# Mutating a minibinder against a lactoylglutathione lyase family enzyme

The target was a catechol 2,3-dioxygenase-like enzyme of the lactoylglutathione lyase family, from Mucilaginibacter.

Target sequence, possibly a single domain of the enzyme: MKIDRIDHLVLTVKDIDATCTFYTSILGMELETFGEGRKALKFGNQKLNLHQKGKEFEPKAYTPTPGAIDICFITTDNIEQLKAELENKNIQTQGIFERTGATGKIRSIYFRDPDQNLIEVSNYL

The site spanned a helical stretch from D17 to I26, a helix end and loop from N88 to Q92, and strand and loop residues around L31 and P114. The binder was a 70-residue minibinder.

Starting sequence: EDVKEYFLIIEYDEDGNQQMYVISEEDLSDEEIEALEEAIERGGAEGIHILKFSFDKRKGKATLLAASAQ

Backbone model:
């Protein structure tokens, strides 16, 4: 078996509309509606599929839990500018910190989404 | 019809813990909408910050319309 890339992840959320609004308005992701009304958040060549807690589609994670996700997104936008933009919207951030990414060093900021998932946004050095 | 408006409300409790709420304009009375828009113009309230977005259903994207200054 040879894995090439992550195609998508599933987030289980308390409120799909809140998550969609946050990720489209704050992270600039694109909402996709597919199938019989399923929601996904697109970015680059990947997506986050959304399950409503208690109404998950099968097959599903064994313990689907809102707030359990800790994910790092890579951007080419300036991380100092992004930190300022988030704080101007009164979203608390932590950082900027240097971290070890998958292929080298990154500079990172951290903030929370409506389910308290940890979001890291980073530039490669 | 392809564009809908939402408020994102960000609250901080006395311990500094952040909570977020999304309210569709469709779920509010005209009076409630006016009150939220006036709150945005006044800079929100202590520990309460309000953003207004339009959402374009066709593009699947949101645009910031207004934010309480803080």

All structures and outcomes here were computed, and none came from experiment. At each step, a script mutated the working design, meaning the best sequence so far, and the variant was compared with it.

## Step 1: Y12F and Q18R

Y12F in the binder's first strand and Q18R in its second were predicted to diminish binding, and were discarded. One removed a hydroxyl and the other added a positive charge. Neither the starting design nor the variant could be placed reliably on the target, so no contact explained the loss.

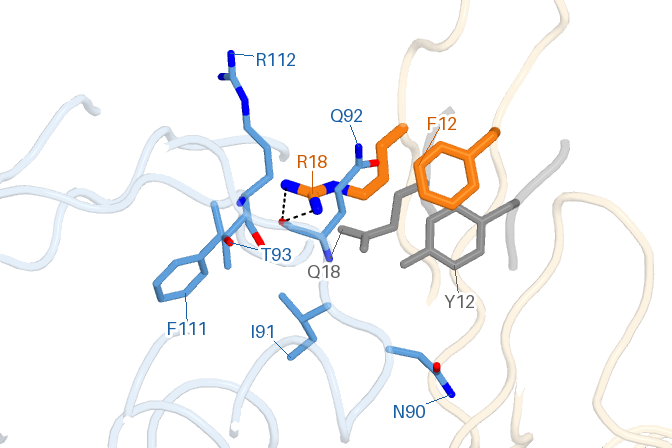
Y12F and Q18R near target N90, I91, Q92 and R112, with old side chains gray, new ones orange and target residues blue. The close-ups each come from a single predicted structure, whose polar contacts are dashed; some don't hold up in repeat predictions, and the text doesn't count them.

## Step 2: Q19E

Q19E, in the second strand, left predicted affinity about the same. An acid replaced an amide of similar shape, but the binder's position remained uncertain, and the starting sequence stayed in place.

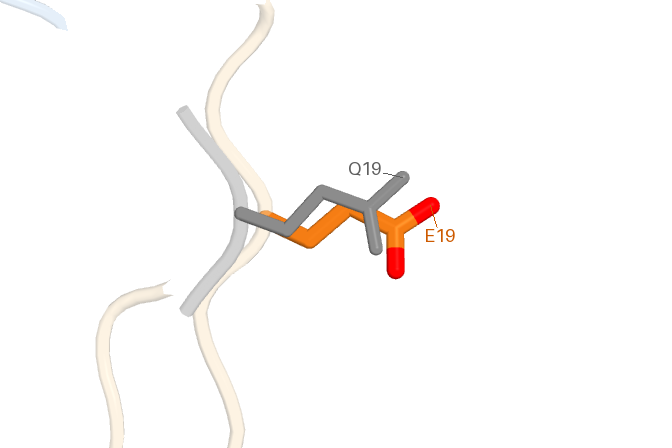
Q19E, with no target residue near enough to be drawn.

## Step 3: K59S and Q70N

The loop mutations K59S and Q70N made little difference to predicted binding and were not kept. Both shortened a polar side chain, and the first removed a charge, but no well-defined complex emerged.

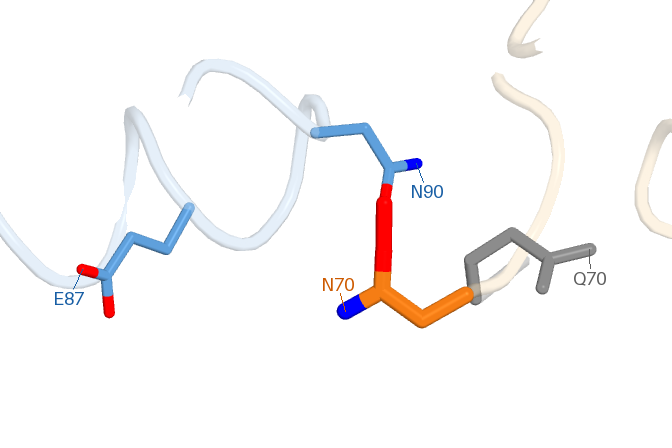
Q70N beside target E87 and N90.

## Step 4: Q18N and F55M

A predicted loss followed Q18N in the second strand and F55M in the third. The pair shortened an amide side chain and exchanged a ring for a flexible thioether. Without a dependable model of the complex, the cause could not be traced. Both were dropped.

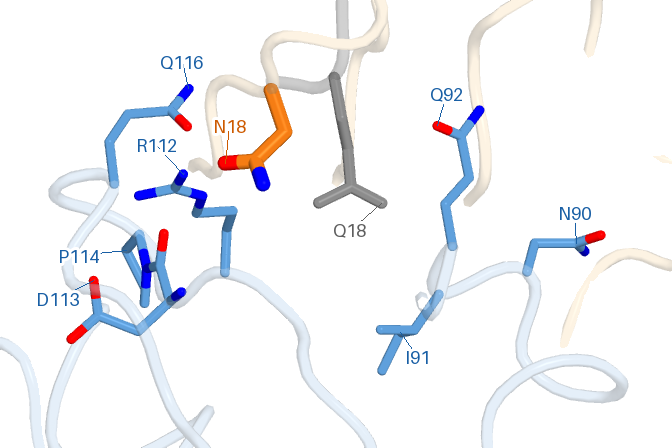
Q18N with target N90, I91, Q92 and Q116 among its neighbours.

## Step 5: F53A and Q70I

With F53A in the third strand and Q70I at the chain's end, predicted affinity was essentially unchanged. Removing a ring and making the terminus more hydrophobic left the binding mode unresolved, and neither mutation was retained.

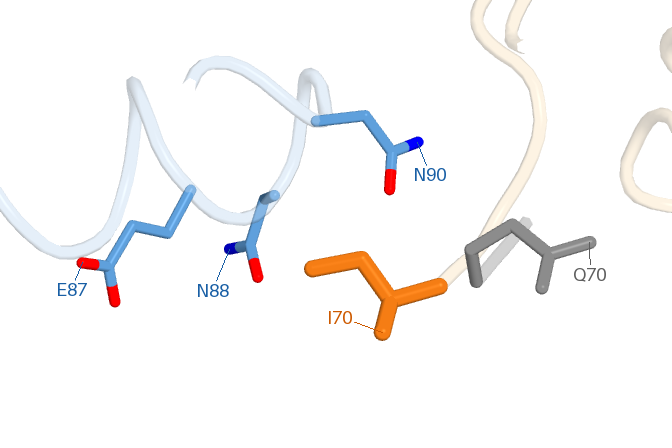
Q70I near target E87, N88 and N90.

## Step 6: F55L and A67Q

F55L in the third strand and A67Q in the fourth brought a large predicted gain, and both entered the working design. The binder now had a credible position on the target. Its L55 lay against target T24 and L31, while its Q67 only grazed target N88 and K89.

Leucine plausibly suited the nonpolar patch offered by a threonine methyl group and another leucine. However, the mutations came together, so neither could take the credit alone.

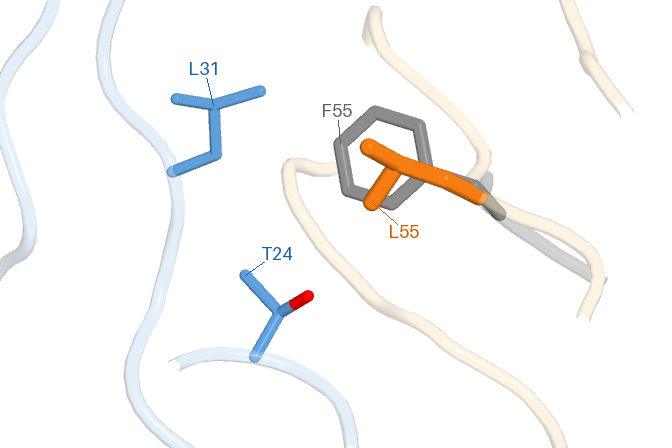
F55L beside target T24 and L31.

## Step 7: M20I and F53V

M20I in the second strand and F53V in the third were predicted to stabilize the complex, and were carried forward. Binder M20 had touched target F22, I91 and P114; isoleucine kept F22 and P114. Binder V53 met target S25, as the phenylalanine had, and binder K57 gained a salt bridge to target D17.

Both new residues were β-branched, a shape that favors strands, so they may have helped by steadying the binder's sheet.

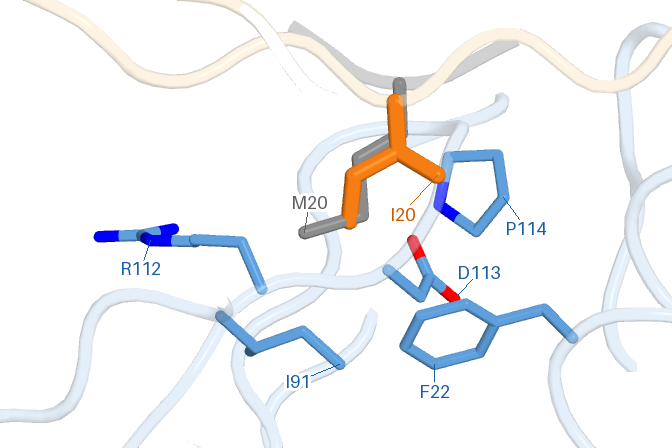
M20I among target F22, I91, R112, D113 and P114.

## Step 8: Q19V and L55F

Predicted affinity was far lower with Q19V and the reversion L55F, and the pair was rejected. Binder Q19 had formed a hydrogen bond to target Q116, whereas valine made no lasting contact. Nearby, binder Q18 lost its hydrogen bonds to the backbone of target N90 and Q92, along with its packing on I91.

Binder F55 still reached target T24 and L31, and binder L8 and I10 gained contacts. The loss could have reflected the disrupted hydrogen bonds, the bulkier ring, or both.

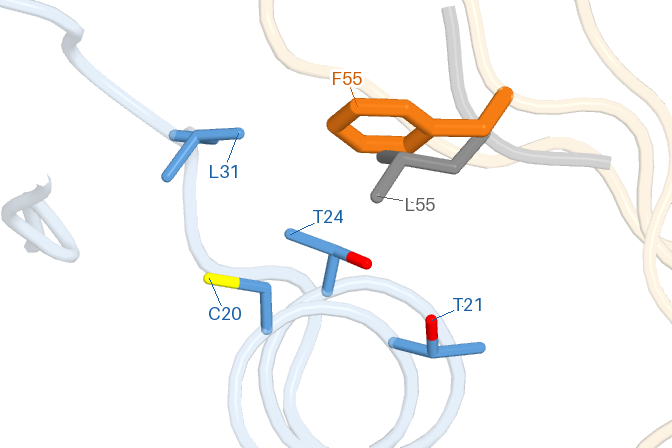
L55F with target C20, T21, T24 and L31.

## Step 9: H49F

On its own, H49F in the third strand was predicted to be neutral and was not adopted. Histidine had rested against target K89 and N90, while phenylalanine touched only N90. Contacts appeared elsewhere, including a hydrogen bond from binder Q67 to the backbone of target N88, but brought no net benefit.

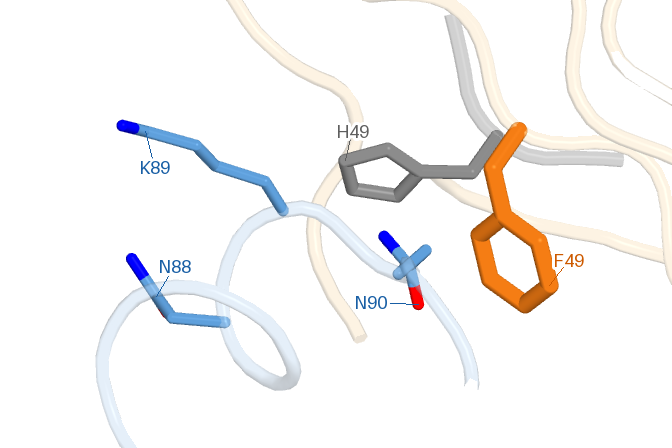
H49F next to target N88, K89 and N90.

## Step 10: I20V, H49Y and A62P

The strand mutations I20V, H49Y and A62P were predicted to destabilize the complex and were set aside. Binder V20, a carbon smaller than isoleucine, kept target P114 but no longer reached F22. Binder Y49 kept target K89 but lost N90, and binder Q18 lost its hydrogen bond to target N90.

Binder P62 touched target T24 and S25 as alanine had, although proline lacks the backbone NH used in strand pairing. Poorer packing or a disturbed sheet could each have contributed.

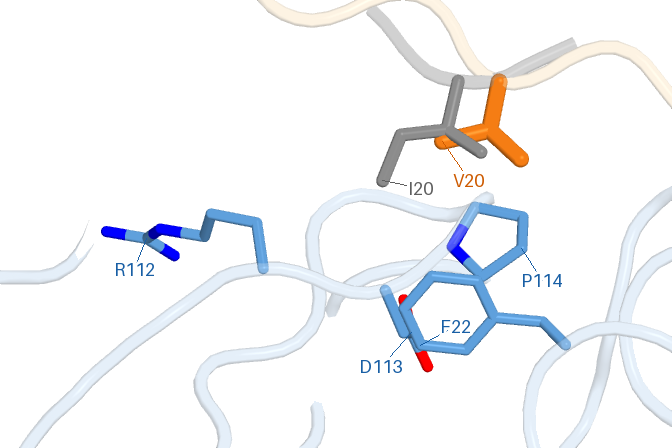
I20V facing target F22, R112, D113 and P114.

## Step 11: L8I, H49F and S68T

Together, L8I, H49F and S68T were predicted to boost binding, and all joined the working design. In the first strand, binder residue 8 switched from target I26 to T21. Binder F49 again touched target N90, and binder Q67 again bonded to the backbone of target N88. The binder's loop residue 68 made no persistent contact before or after, and its Q19 lost the bond to target Q116.

Because H49F alone had been neutral, the gain probably required L8I, S68T or some interplay among the mutations.

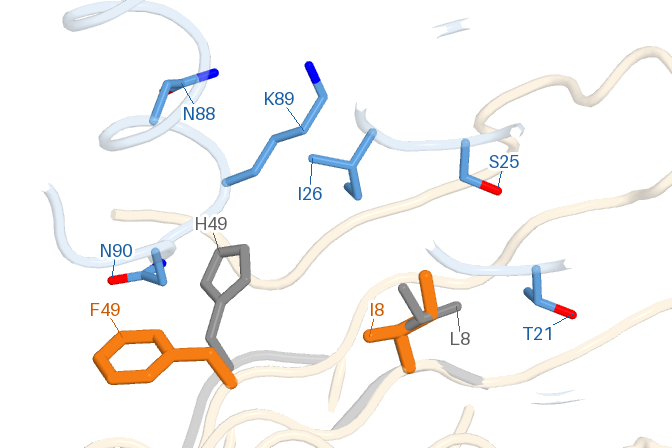
L8I and H49F with target T21, S25, I26, N88, K89 and N90.

## Step 12: Q18V, V22Y and G47S

Q18V and V22Y in the second strand, with G47S in a loop, caused a large predicted loss and were discarded. The binder could no longer be placed with confidence. In the working design, its Q18 had formed hydrogen bonds to the backbone of target N90 and Q92, its V22 had fitted against target A18 and T21, and its G47 had made no regular contact.

Valine's side chain could not supply those bonds, and tyrosine may have crowded the target helix, though neither effect was isolated.

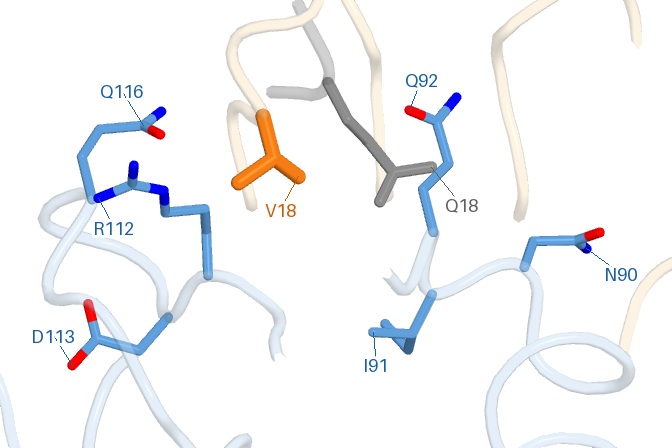
Q18V near target N90, I91, Q92 and Q116.

## Step 13: Y12T and L51M

Predicted binding held steady with the strand mutations Y12T and L51M, so the working design stood. Binder Y12 had only brushed target Q92, and threonine was similarly peripheral to N90 and Q92. Binder M51 kept leucine's contact with target K89 and also reached I26. Gains and losses elsewhere, mostly along the target's N90 to Q92 loop, apparently left the balance even.

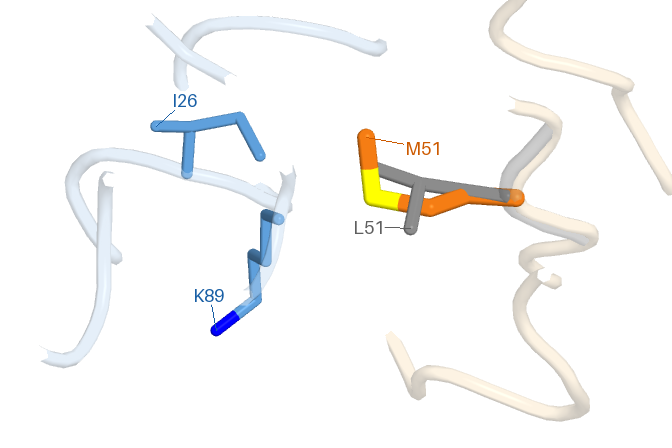
L51M beside target I26 and K89.

## Step 14: I10M

Predicted affinity was higher with I10M, a lone first-strand mutation, and it was kept. Isoleucine had touched target N90, whereas methionine covered N90 and I91. Binder Y12 now packed against target Q92, binder Q18 added a backbone hydrogen bond to that residue, and binder I20 reached target D113. Binder Q70 lost its hold on target N88.

Methionine's longer, flexible chain probably followed the target loop more closely and let neighbouring residues settle against it.

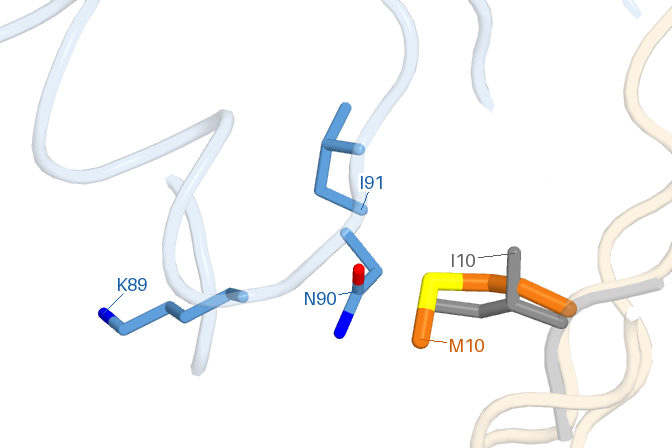
I10M with target K89, N90 and I91.

## Step 15: I20L and K59R

I20L and the loop mutation K59R were predicted to diminish binding and were not retained. Binder I20 had contacted target F22, D113 and P114, but leucine kept only F22. Binder residue 59 skimmed target E30 whether it was lysine or arginine.

Position 20 was therefore the likelier cause. Alongside the methionine and valine variants, this suggested that both isoleucine's length and its branching mattered, although none was tested alone.

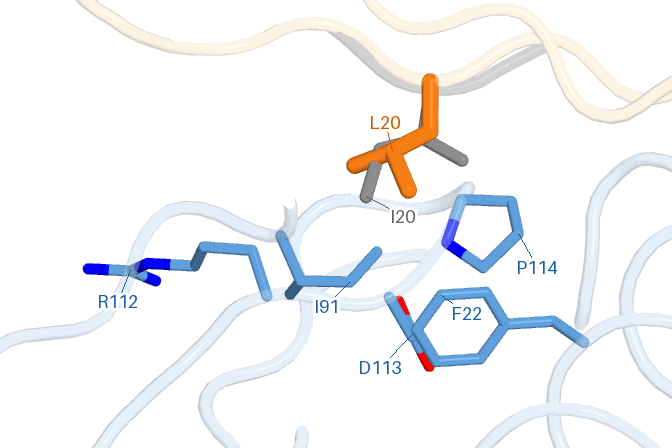
I20L amid target F22, I91, R112, D113 and P114.

## Step 16: K57Y and A62Y

K57Y in a loop and A62Y in the fourth strand were predicted to destabilize the complex severely, and both were rejected. Binder Y57 kept lysine's contact with target L31 and added K39, but the salt bridge to target D17 became a hydrogen bond. Binder Y62 met target T24 and S25, just as alanine had.

Losing the charge pair, or fitting a large ring where a methyl group had sufficed, may have been responsible.

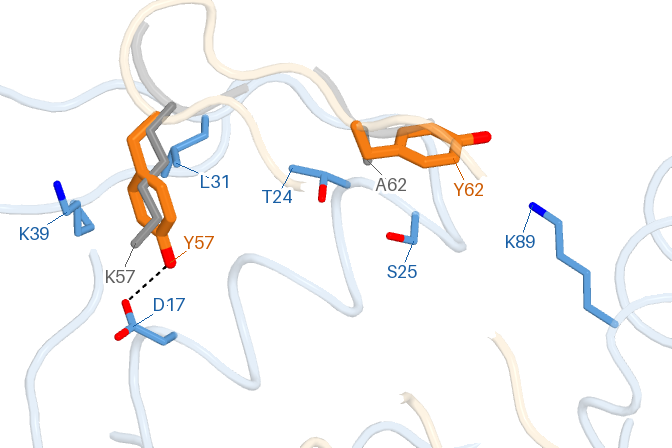
K57Y and A62Y with target D17, T24, S25, L31, K39 and K89.

## Step 17: F49I

F49I alone produced a predicted loss, so phenylalanine stayed. Either side chain touched target N90, but with isoleucine, binder L51 lost its contact with target K89. Since histidine and phenylalanine had performed alike, a flat ring may have suited this spot better than a branched aliphatic chain.

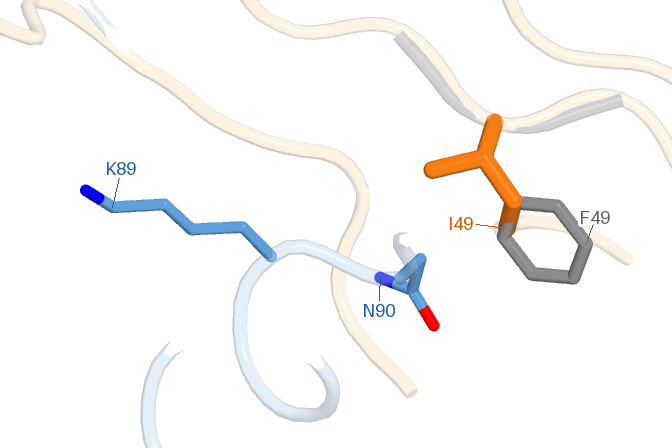
F49I next to target K89 and N90.

## Step 18: G16Y and Q67K

With G16Y in the second strand and Q67K in the fourth, predicted affinity was lower, and neither was kept. Binder residue 16 still made only glancing contact with target Q92, and binder K67 preserved the hydrogen bond to the backbone of target N88. The contacts did not explain this result.

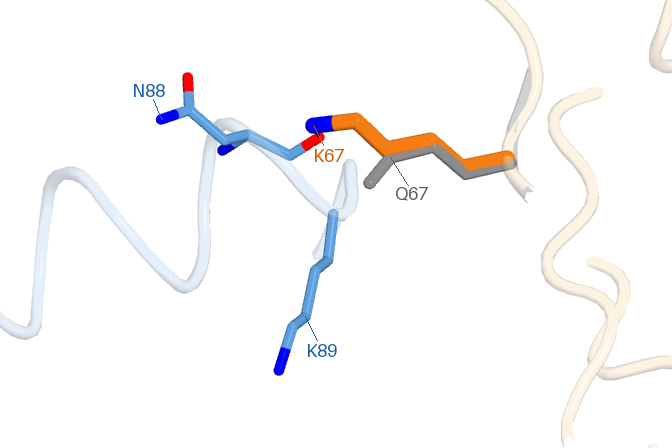
Q67K beside target N88 and K89.

## The design with L8I, I10M, M20I, H49F, F53V, F55L, A67Q and S68T

The best design overall was the working design from step 14, which also carried the mutations of steps 6, 7 and 11. Its interface was modelled with confidence, and its predicted binding was far better than that of the start.

Final sequence: EDVKEYFIIMEYDEDGNQQIYVISEEDLSDEEIEALEEAIERGGAEGIFILKVSLDKRKGKATLLAQTAQ

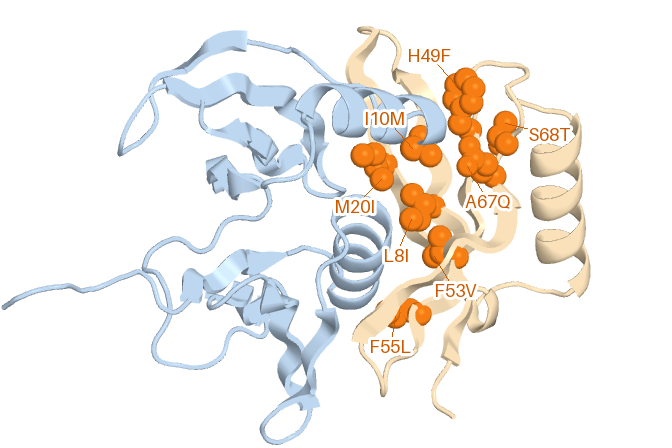
The final complex, with the target pale blue, the binder pale orange and side chains that differ from the start as orange spheres.

## What the predictions favored for this target

Along the target's D17 to I26 helix, the predictions favored mostly compact nonpolar side chains. Binder I8 and V22, joined by Y6, met target T21, binder A62 met target T24 and S25, and binder L55 spanned target C20, T24 and L31. The positive charge of binder K57 paired with target D17, while binder G60 bonded backbone to backbone with target L31. Isoleucine was the preferred residue at binder position 20, against target F22, D113 and P114.

At the target's N88 to Q92 segment, the predictions favored hydrogen bond donors for the backbone, supplied by binder Q18 and Q67. Packing came from a flexible methionine at binder position 10 and a ring at 49, with support from positions 12 and 51.

The changes to avoid, mostly inferred from combined mutations, were replacing binder Q18, reshaping I20, removing the charge at 57, putting proline at 62, and placing large aromatics at 22, 55 or 62. Isoleucine at binder position 49 was predicted to diminish binding by itself.